A binder for this site has to cover nonpolar side chains on helices while also accommodating charged residues and exposed loop backbone, which are costly to remove from water unless they find new partners. The target was a helix-turn-helix domain-containing protein from Actinomycetes, possibly a single domain of it, and the binder was a nanobody (VHH). All structures and effects described here came from computation, not from experiment.

Target sequence: MMSSTLAEALVLRLLQPGGQLTDRQVADGTGLSLRRTRRALRSLHHIGFLRQPPHRQAWELSLSGHAYTKTPTGQAMLDVPRSEITT

Starting nanobody: QVQLVETGGGLVQPGGSLRLSCAASGFTFHEWIMGWARQVPGKGLEWVSYISLNGNTYYQSSVKGRFTISRDNAKSTVYLQMNSLKPEDTAVYYCARITFLGLILGLSEDTAFWGQGTQVTVSS

A model of the two together, with the target as the first chain:
């Protein structure tokens, strides 16, 4: 199943301030299941918005990811609820 | 199965109005950015409008101020109100379920899911 726009947007917004987070830290911060989190991370990595630093099992925004979040289109995609845990 | 069904197209005189509807099924509608694209005769597919998960709206410059996108998550439906229609708006209009990749690379069979389309013709 394809990663939803919501799942991907939550991941990007969590990583937008910077820093490096593991799969589990991203899942905790977004409220997504680990499976949905990994799917979203891989999808965003595939399109070039995330990178993994050498010798680490963590994720961060790439330069392209940071640039995208500043565009009008990027802002529209990130216009989501703060986290999955609010229902 | 994912399904998007567009309705509301037709023939209208310049200056007229139409309201397009898109009924969605087969996926968790409220988790997806939705939008409208159009295929102008002799040209490629172009974005018209999209609506965020929080309901904020975005428009191509040529339609801004004339078209209004909206969504109703309870009914799994997205709408496009088209006012002050011009002959240049003549196209097949598609409802689309949008991915990040589709907004980056443009619309294609690989970057968005879309319906069968509905014809809008603006002619004197």
């Amino acid at each position: 199943m394809m990663s939803s726009t919501l799942a991907e947007a939550l991941v990007l917004r969590l990583l937008q301030p910077g820093g490096q987070l593991t799969d589990r830290q991203v899942a905790d911060g977004t409220g997504l299941s680990l499976r949905r989190t990994r799917r979203a991370l891989r999808s965003l990595h595939h399109i070039g918005f995330l990178r993994q630093p050498p010798h680490r099992q963590a994720w961060e925004l790439s330069l392209s990811g940071h640039a995208y979040t500043k565009t009008p289109t990027g802002q529209a995609m990130l216009d989501v609820p703060r986290s999955e845990i609010t229902t | 199965q994912v399904q998007l069904v567009e309705t509301g197209g037709g023939l209208v005189q310049p200056g007229g109005s139409l309201r397009l509807s898109c009924a969605a099924s087969g996926f968790t509608f409220h988790e997806w950015i939705m939008g409208w694209a159009r295929q102008v005769p002799g040209k490629g597919l172009e974005w018209v409008s999209y609506i965020s998960l929080n309901g904020n709206t975005y428009y191509q410059s040529s339609v801004k101020g004339r078209f209004t996108i909206s969504r109703d998550n309870a009914k799994s439906t997205v709408y496009l109100q088209m006012n002050s229609l011009k002959p240049e708006d003549t196209a097949v209009y598609y409802c689309a379920r949008i991915t990040f990749l589709g907004l980056i690379l443009g619309l294609s069979e690989d970057t968005a899911f879309w319906g069968q389309g509905t014809q809008v013709t603006v002619s004197s």

Residues are numbered sequentially along each chain, without an antibody numbering scheme.

## Leu53Ser

Serine replaced Leu53 in CDR2 of the starting nanobody, which could not be placed reliably on the target and so had no assignable contacts. Predicted binding was reduced, and leucine was kept. The variant also lacked a reliable placement, leaving the decline unexplained.

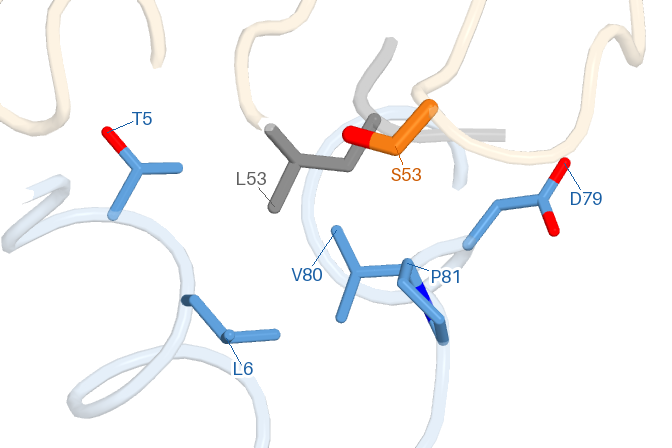
Leu53Ser, with the old side chain in gray, the new one in orange, and target Thr5, Leu6, Asp79, Val80 and Pro81 in blue. In every panel, a dashed line is a polar contact in that particular model; the text goes by what most predictions agree on, which may be fewer bonds.

## Phe100Leu

Phe100 in CDR3, whose contacts were likewise undefined, was changed to leucine. Predicted affinity rose, making this the best design so far. The complex now had a well-defined arrangement, with Leu100 against target Glu8, Ile47, Phe49, Tyr68 and Met77. This largely hydrophobic pocket probably accommodated a compact, branched side chain more easily than a rigid ring.

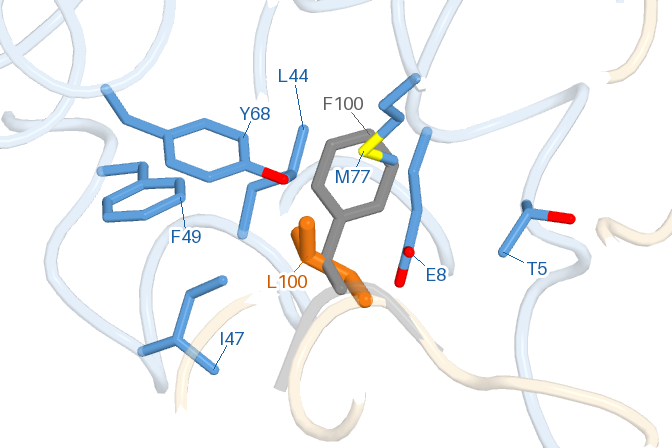
Phe100Leu among target Glu8, Ile47, Phe49, Tyr68 and Met77.

## His30Arg

His30 in CDR1, which only grazed target Glu84, was replaced by arginine. Predicted binding was essentially unchanged, and histidine stayed. Arg30 formed a salt bridge with Glu84, but the attraction may have been offset by the cost of desolvating and ordering a flexible side chain.

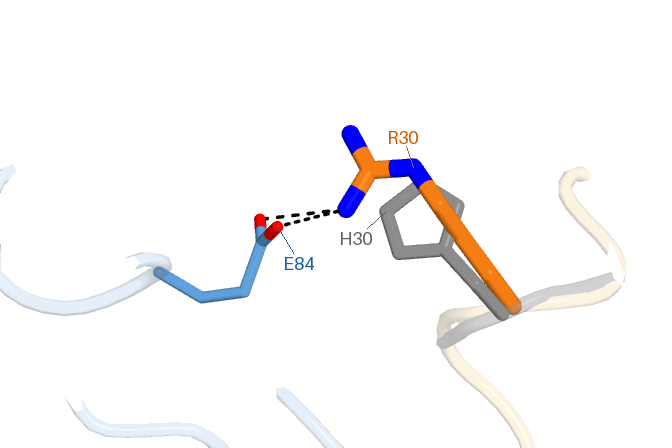
His30Arg beside target Glu84.

## Trp32Tyr

Tyrosine replaced Trp32, a CDR1 residue lying against target Met2, Ser3 and Ser4. Computed binding went down sharply, and the variant was dropped. No dependable arrangement of the complex remained, suggesting that the target's N-terminal loop needed the broad indole surface.

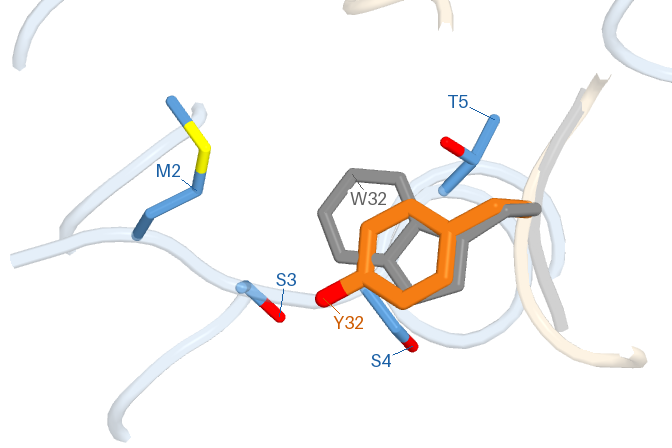
Trp32Tyr alongside target Met2, Ser3, Ser4 and Thr5.

## Ile33Leu/Asn54Gly

This variant combined leucine at position 33 in CDR1 with glycine at position 54 in CDR2. Ile33 had touched target Thr5 and Met77, with a backbone hydrogen bond to Thr5. Asn54 had rested on target Asp79, Val80 and Pro81 and hydrogen-bonded to Asp79. The variant was predicted to bind far better, and both replacements were carried forward.

Leu33 kept the Thr5 interactions but lost Met77, while Gly54 retained only the backbone-to-backbone bond with Asp79. These contacts did not explain the gain. Glycine may have relieved strain in the loop, although this comparison could not separate the replacements.

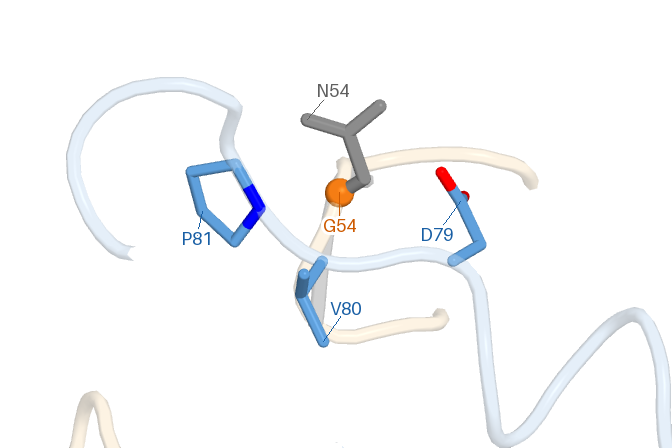
Asn54Gly next to target Asp79, Val80 and Pro81.

## Ser52Tyr

Ser52 in CDR2, which touched and hydrogen-bonded to target Asp79, became tyrosine. Predicted affinity stayed about level, so serine was retained. Tyr52 lay against target Ala76 and Met77, and binder Asn56 also reached Ala76. Binder Tyr58, Leu100 and Ile104 lost contact with target Ala76, Met77 and Tyr68, respectively, so gains and losses plausibly cancelled.

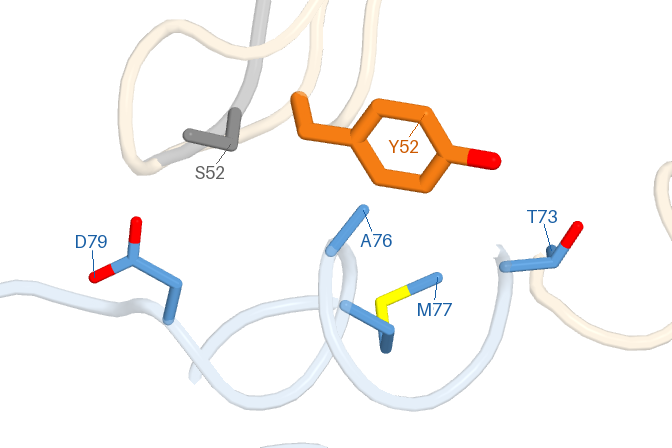
Ser52Tyr with target Thr73, Ala76, Met77 and Asp79.

## Glu31Ile/Asn56Lys

Isoleucine replaced Glu31 in CDR1, and lysine replaced Asn56 in CDR2. Glu31 had made a salt bridge with target Arg36, a hydrogen bond to Ser4 and backbone bonds with Thr5 and Leu6, while also leaning on Leu6. Asn56 had hydrogen-bonded to target Asp79. The calculation strongly disfavored the pair, which was discarded.

Ile31 preserved the backbone bonds and touched Ser4 and Leu6, while Lys56 met Asp79 through packing and a backbone hydrogen bond. Loss of the glutamate's polar interactions was a likely cost, but the lysine could also have contributed.

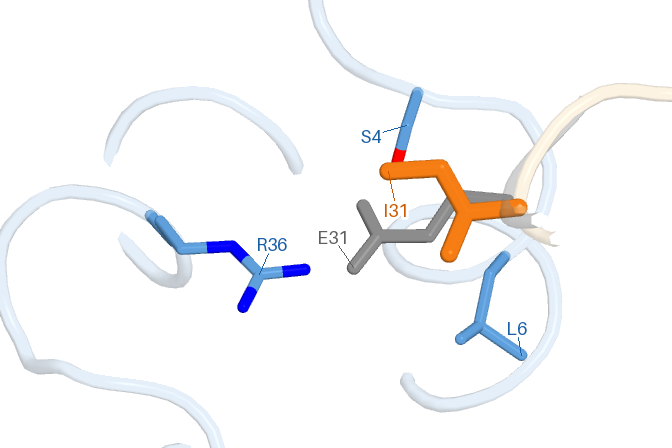
Glu31Ile near target Ser4, Leu6 and Arg36.

## Leu103Ser/Ile104Met

In CDR3, serine replaced Leu103, which had brushed target Tyr68 and Thr73, and methionine replaced Ile104, which had sat against target Phe49 and Tyr68. Predicted affinity fell, and neither was kept. Ser103 hydrogen-bonded to Tyr68, and Met104 had the same partners as isoleucine. Reduced hydrophobic cover or methionine's greater flexibility may have outweighed the new bond.

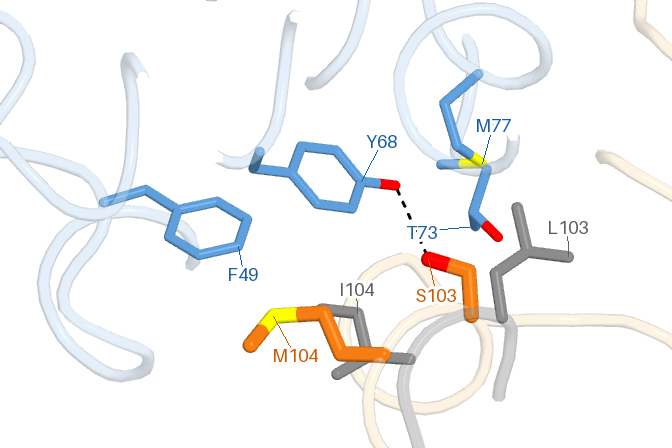
Leu103Ser/Ile104Met facing target Phe49, Tyr68, Thr73 and Met77.

## Leu33Asn

Binder Leu33, which contacted target Thr5 and made a backbone hydrogen bond to it, was changed to asparagine. The variant was predicted to bind much worse and was set aside. Its position on the target became uncertain. Because the two side chains are similar in size, the amide's polarity was the probable cause.

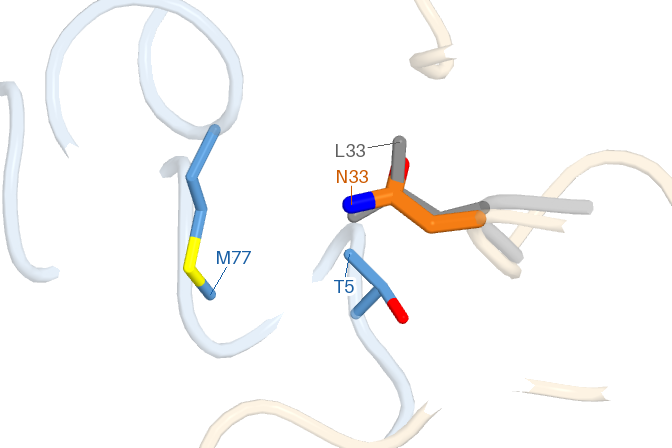
Leu33Asn with target Thr5 and Met77.

## Ser52Glu

Glutamate replaced binder Ser52, a hydrogen-bond partner of target Asp79. Predicted binding was greatly reduced, and serine remained. The complex could no longer be modelled with confidence. Since the bulkier tyrosine had been tolerated, repulsion from Asp79 or burial of a charge seemed more likely than size alone.

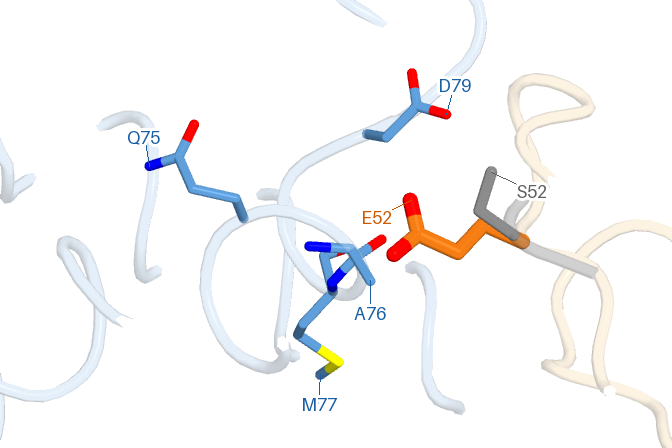
Ser52Glu, superimposed on the earlier design's pose, near target Gln75, Ala76, Met77 and Asp79.

## His30Arg/Tyr58Asn

Arginine again replaced binder His30, at the fringe of target Glu84, while asparagine replaced CDR2 Tyr58, which had rested on target Ala76. Computed binding went up, and this became the best design so far.

Arg30 formed the Glu84 salt bridge, and Asn58 scarcely reached Ala76. Binder Asn56 gained a backbone hydrogen bond to target Asp79, and binder Leu103 met target Met77. Removing the ring may have let the loops settle. However, His30Arg had been neutral only in an earlier background and Tyr58Asn was not tested alone, so neither could be given the credit.

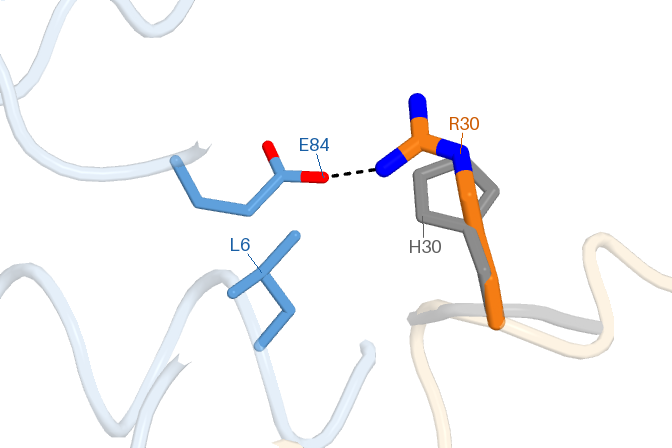
His30Arg with target Leu6 and Glu84.

## Ser52Lys/Asn58Asp

Binder Ser52, bonded to target Asp79, became lysine, and binder Asn58, in marginal contact with target Ala76, became aspartate. Predicted affinity fell steeply, and the pair was dropped. Lys52 merely skimmed Ala76 and formed no salt bridge with Asp79, while Asp58 had no stable partner. Binder Asn56 lost its packing and backbone bond to Asp79, and Leu103 parted from target Met77. Either new charge might have displaced CDR2.

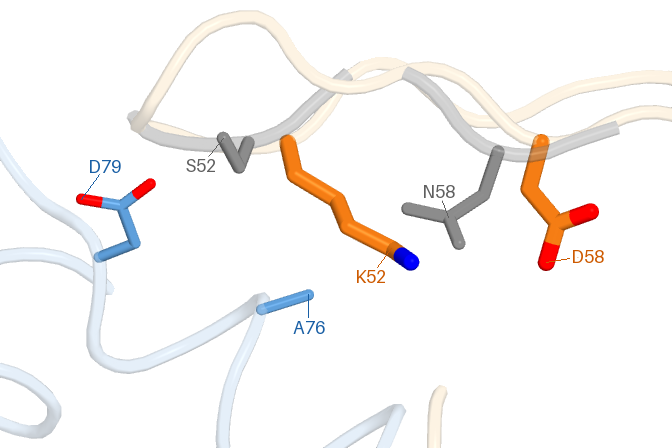
Ser52Lys/Asn58Asp near target Ala76 and Asp79.

## Trp32Thr

Threonine replaced binder Trp32, which had covered target Met2, Ser3 and Ser4. This variant was heavily disfavored by the calculation, and tryptophan was kept. Thr32 made only glancing contact with target Thr5. Binder Leu33 lost its backbone bond to Thr5, and Leu100 lost target Phe49. Together with Trp32Tyr, this suggested that the indole helped position the wider interface.

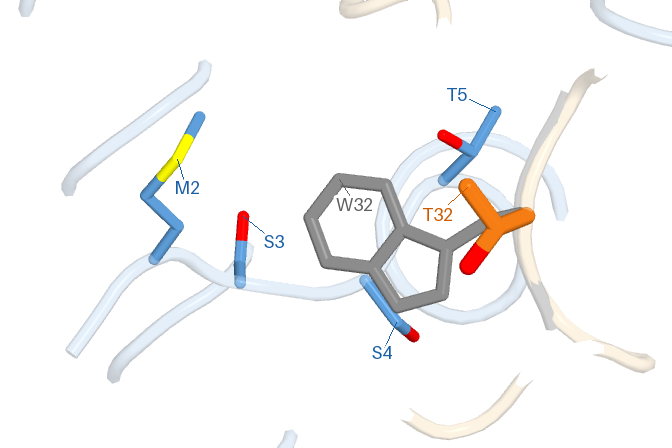
Trp32Thr alongside target Met2, Ser3, Ser4 and Thr5.

## Tyr50Ala

Tyr50 in CDR2, which lay on target Ala76, was shortened to alanine. Computed binding went down, so tyrosine stayed. Ala50 made no persistent contact, and binder Asn56 no longer packed against target Asp79. The ring probably supplied both contact surface and support for its loop.

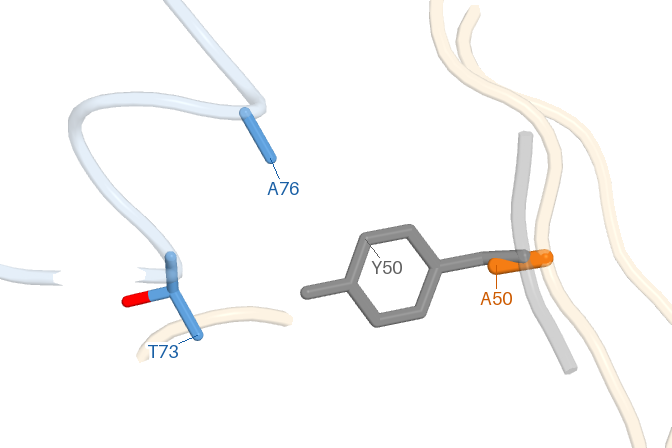
Tyr50Ala beside target Thr73 and Ala76.

## Glu31Ile/Leu100Trp

Isoleucine replaced binder Glu31, the partner of target Ser4, Thr5, Leu6 and Arg36, and tryptophan replaced binder Leu100, which sat among target Ile47, Phe49, Tyr68 and Met77. Predicted binding was severely reduced, and neither replacement was retained. No reliable complex emerged. Crowding of the pocket would fit the earlier preference for leucine over phenylalanine, but removal of the glutamate could also have been responsible.

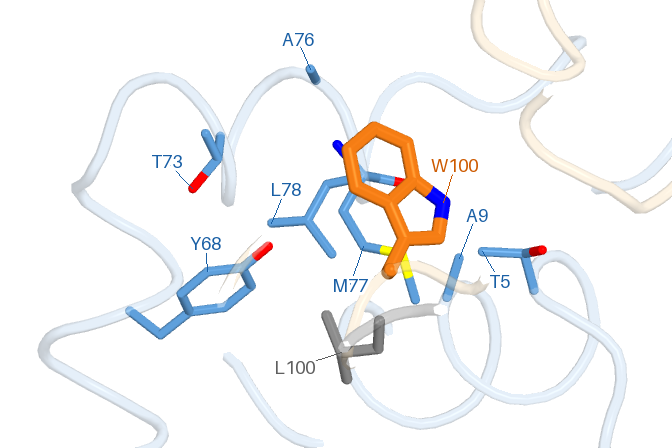
Leu100Trp, superimposed on the earlier design's pose, near target Thr5, Ala9, Tyr68 and Met77.

## Leu33Ile

Binder Leu33, whose only partner was target Thr5, was returned to isoleucine. Predicted binding improved, and the replacement was kept. Ile33 maintained the Thr5 interactions and regained target Met77, while binder Glu31 added a backbone hydrogen bond to Thr5. Branching nearer the backbone apparently suited this space. By inference, the earlier gain from Ile33Leu/Asn54Gly had probably come from the glycine.

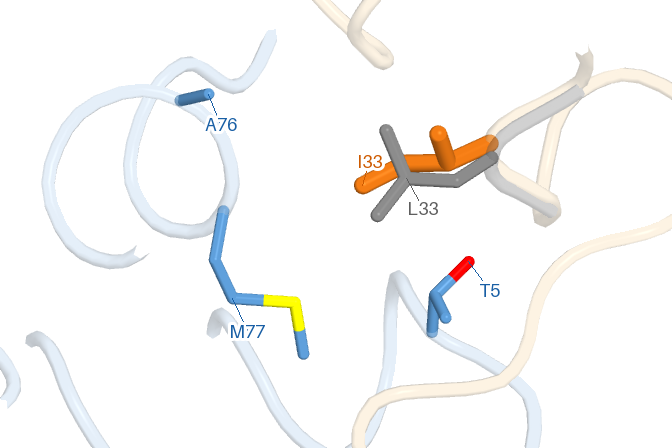
Leu33Ile with target Thr5, Ala76 and Met77.

## What the predictions favored

The best design overall carried His30Arg/Asn54Gly/Tyr58Asn/Phe100Leu relative to the start. It had a confidently modelled interface and was predicted to bind far better than the starting nanobody.

Final nanobody: QVQLVETGGGLVQPGGSLRLSCAASGFTFREWIMGWARQVPGKGLEWVSYISLGGNTNYQSSVKGRFTISRDNAKSTVYLQMNSLKPEDTAVYYCARITLLGLILGLSEDTAFWGQGTQVTVSS

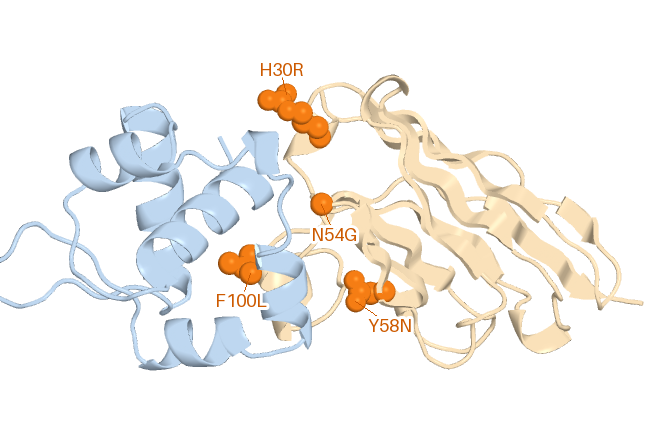
The final complex, with the target in pale blue, the binder in pale orange and side chains that differ from the start as orange spheres.

In CDR1, the predictions favored a broad tryptophan at position 32 against the target's N-terminal loop and a nonpolar, β-branched isoleucine at 33 against target Thr5 and Met77. Binder Glu31 paired with the target backbone and Arg36, although its contribution was never isolated. Binder Arg30 complemented target Glu84 but brought no predicted gain alone.

In CDR2, the favored arrangement surrounded target Asp79 with small, neutral hydrogen-bond partners: Ser52, Asn56 and the backbone of Gly54. Larger side chains were preferred at Tyr50, against target Ala76, and Leu53, against target Leu6 and Val80. In CDR3, leucine at 100 suited the pocket around target Ile47, Phe49, Tyr68 and Met77, with nonpolar binder Leu103 and Ile104 alongside.

The calculations argued against aromatic bulk at binder position 100, smaller residues at 32 or 50, polar residues at 33 or 53, and charge at 52.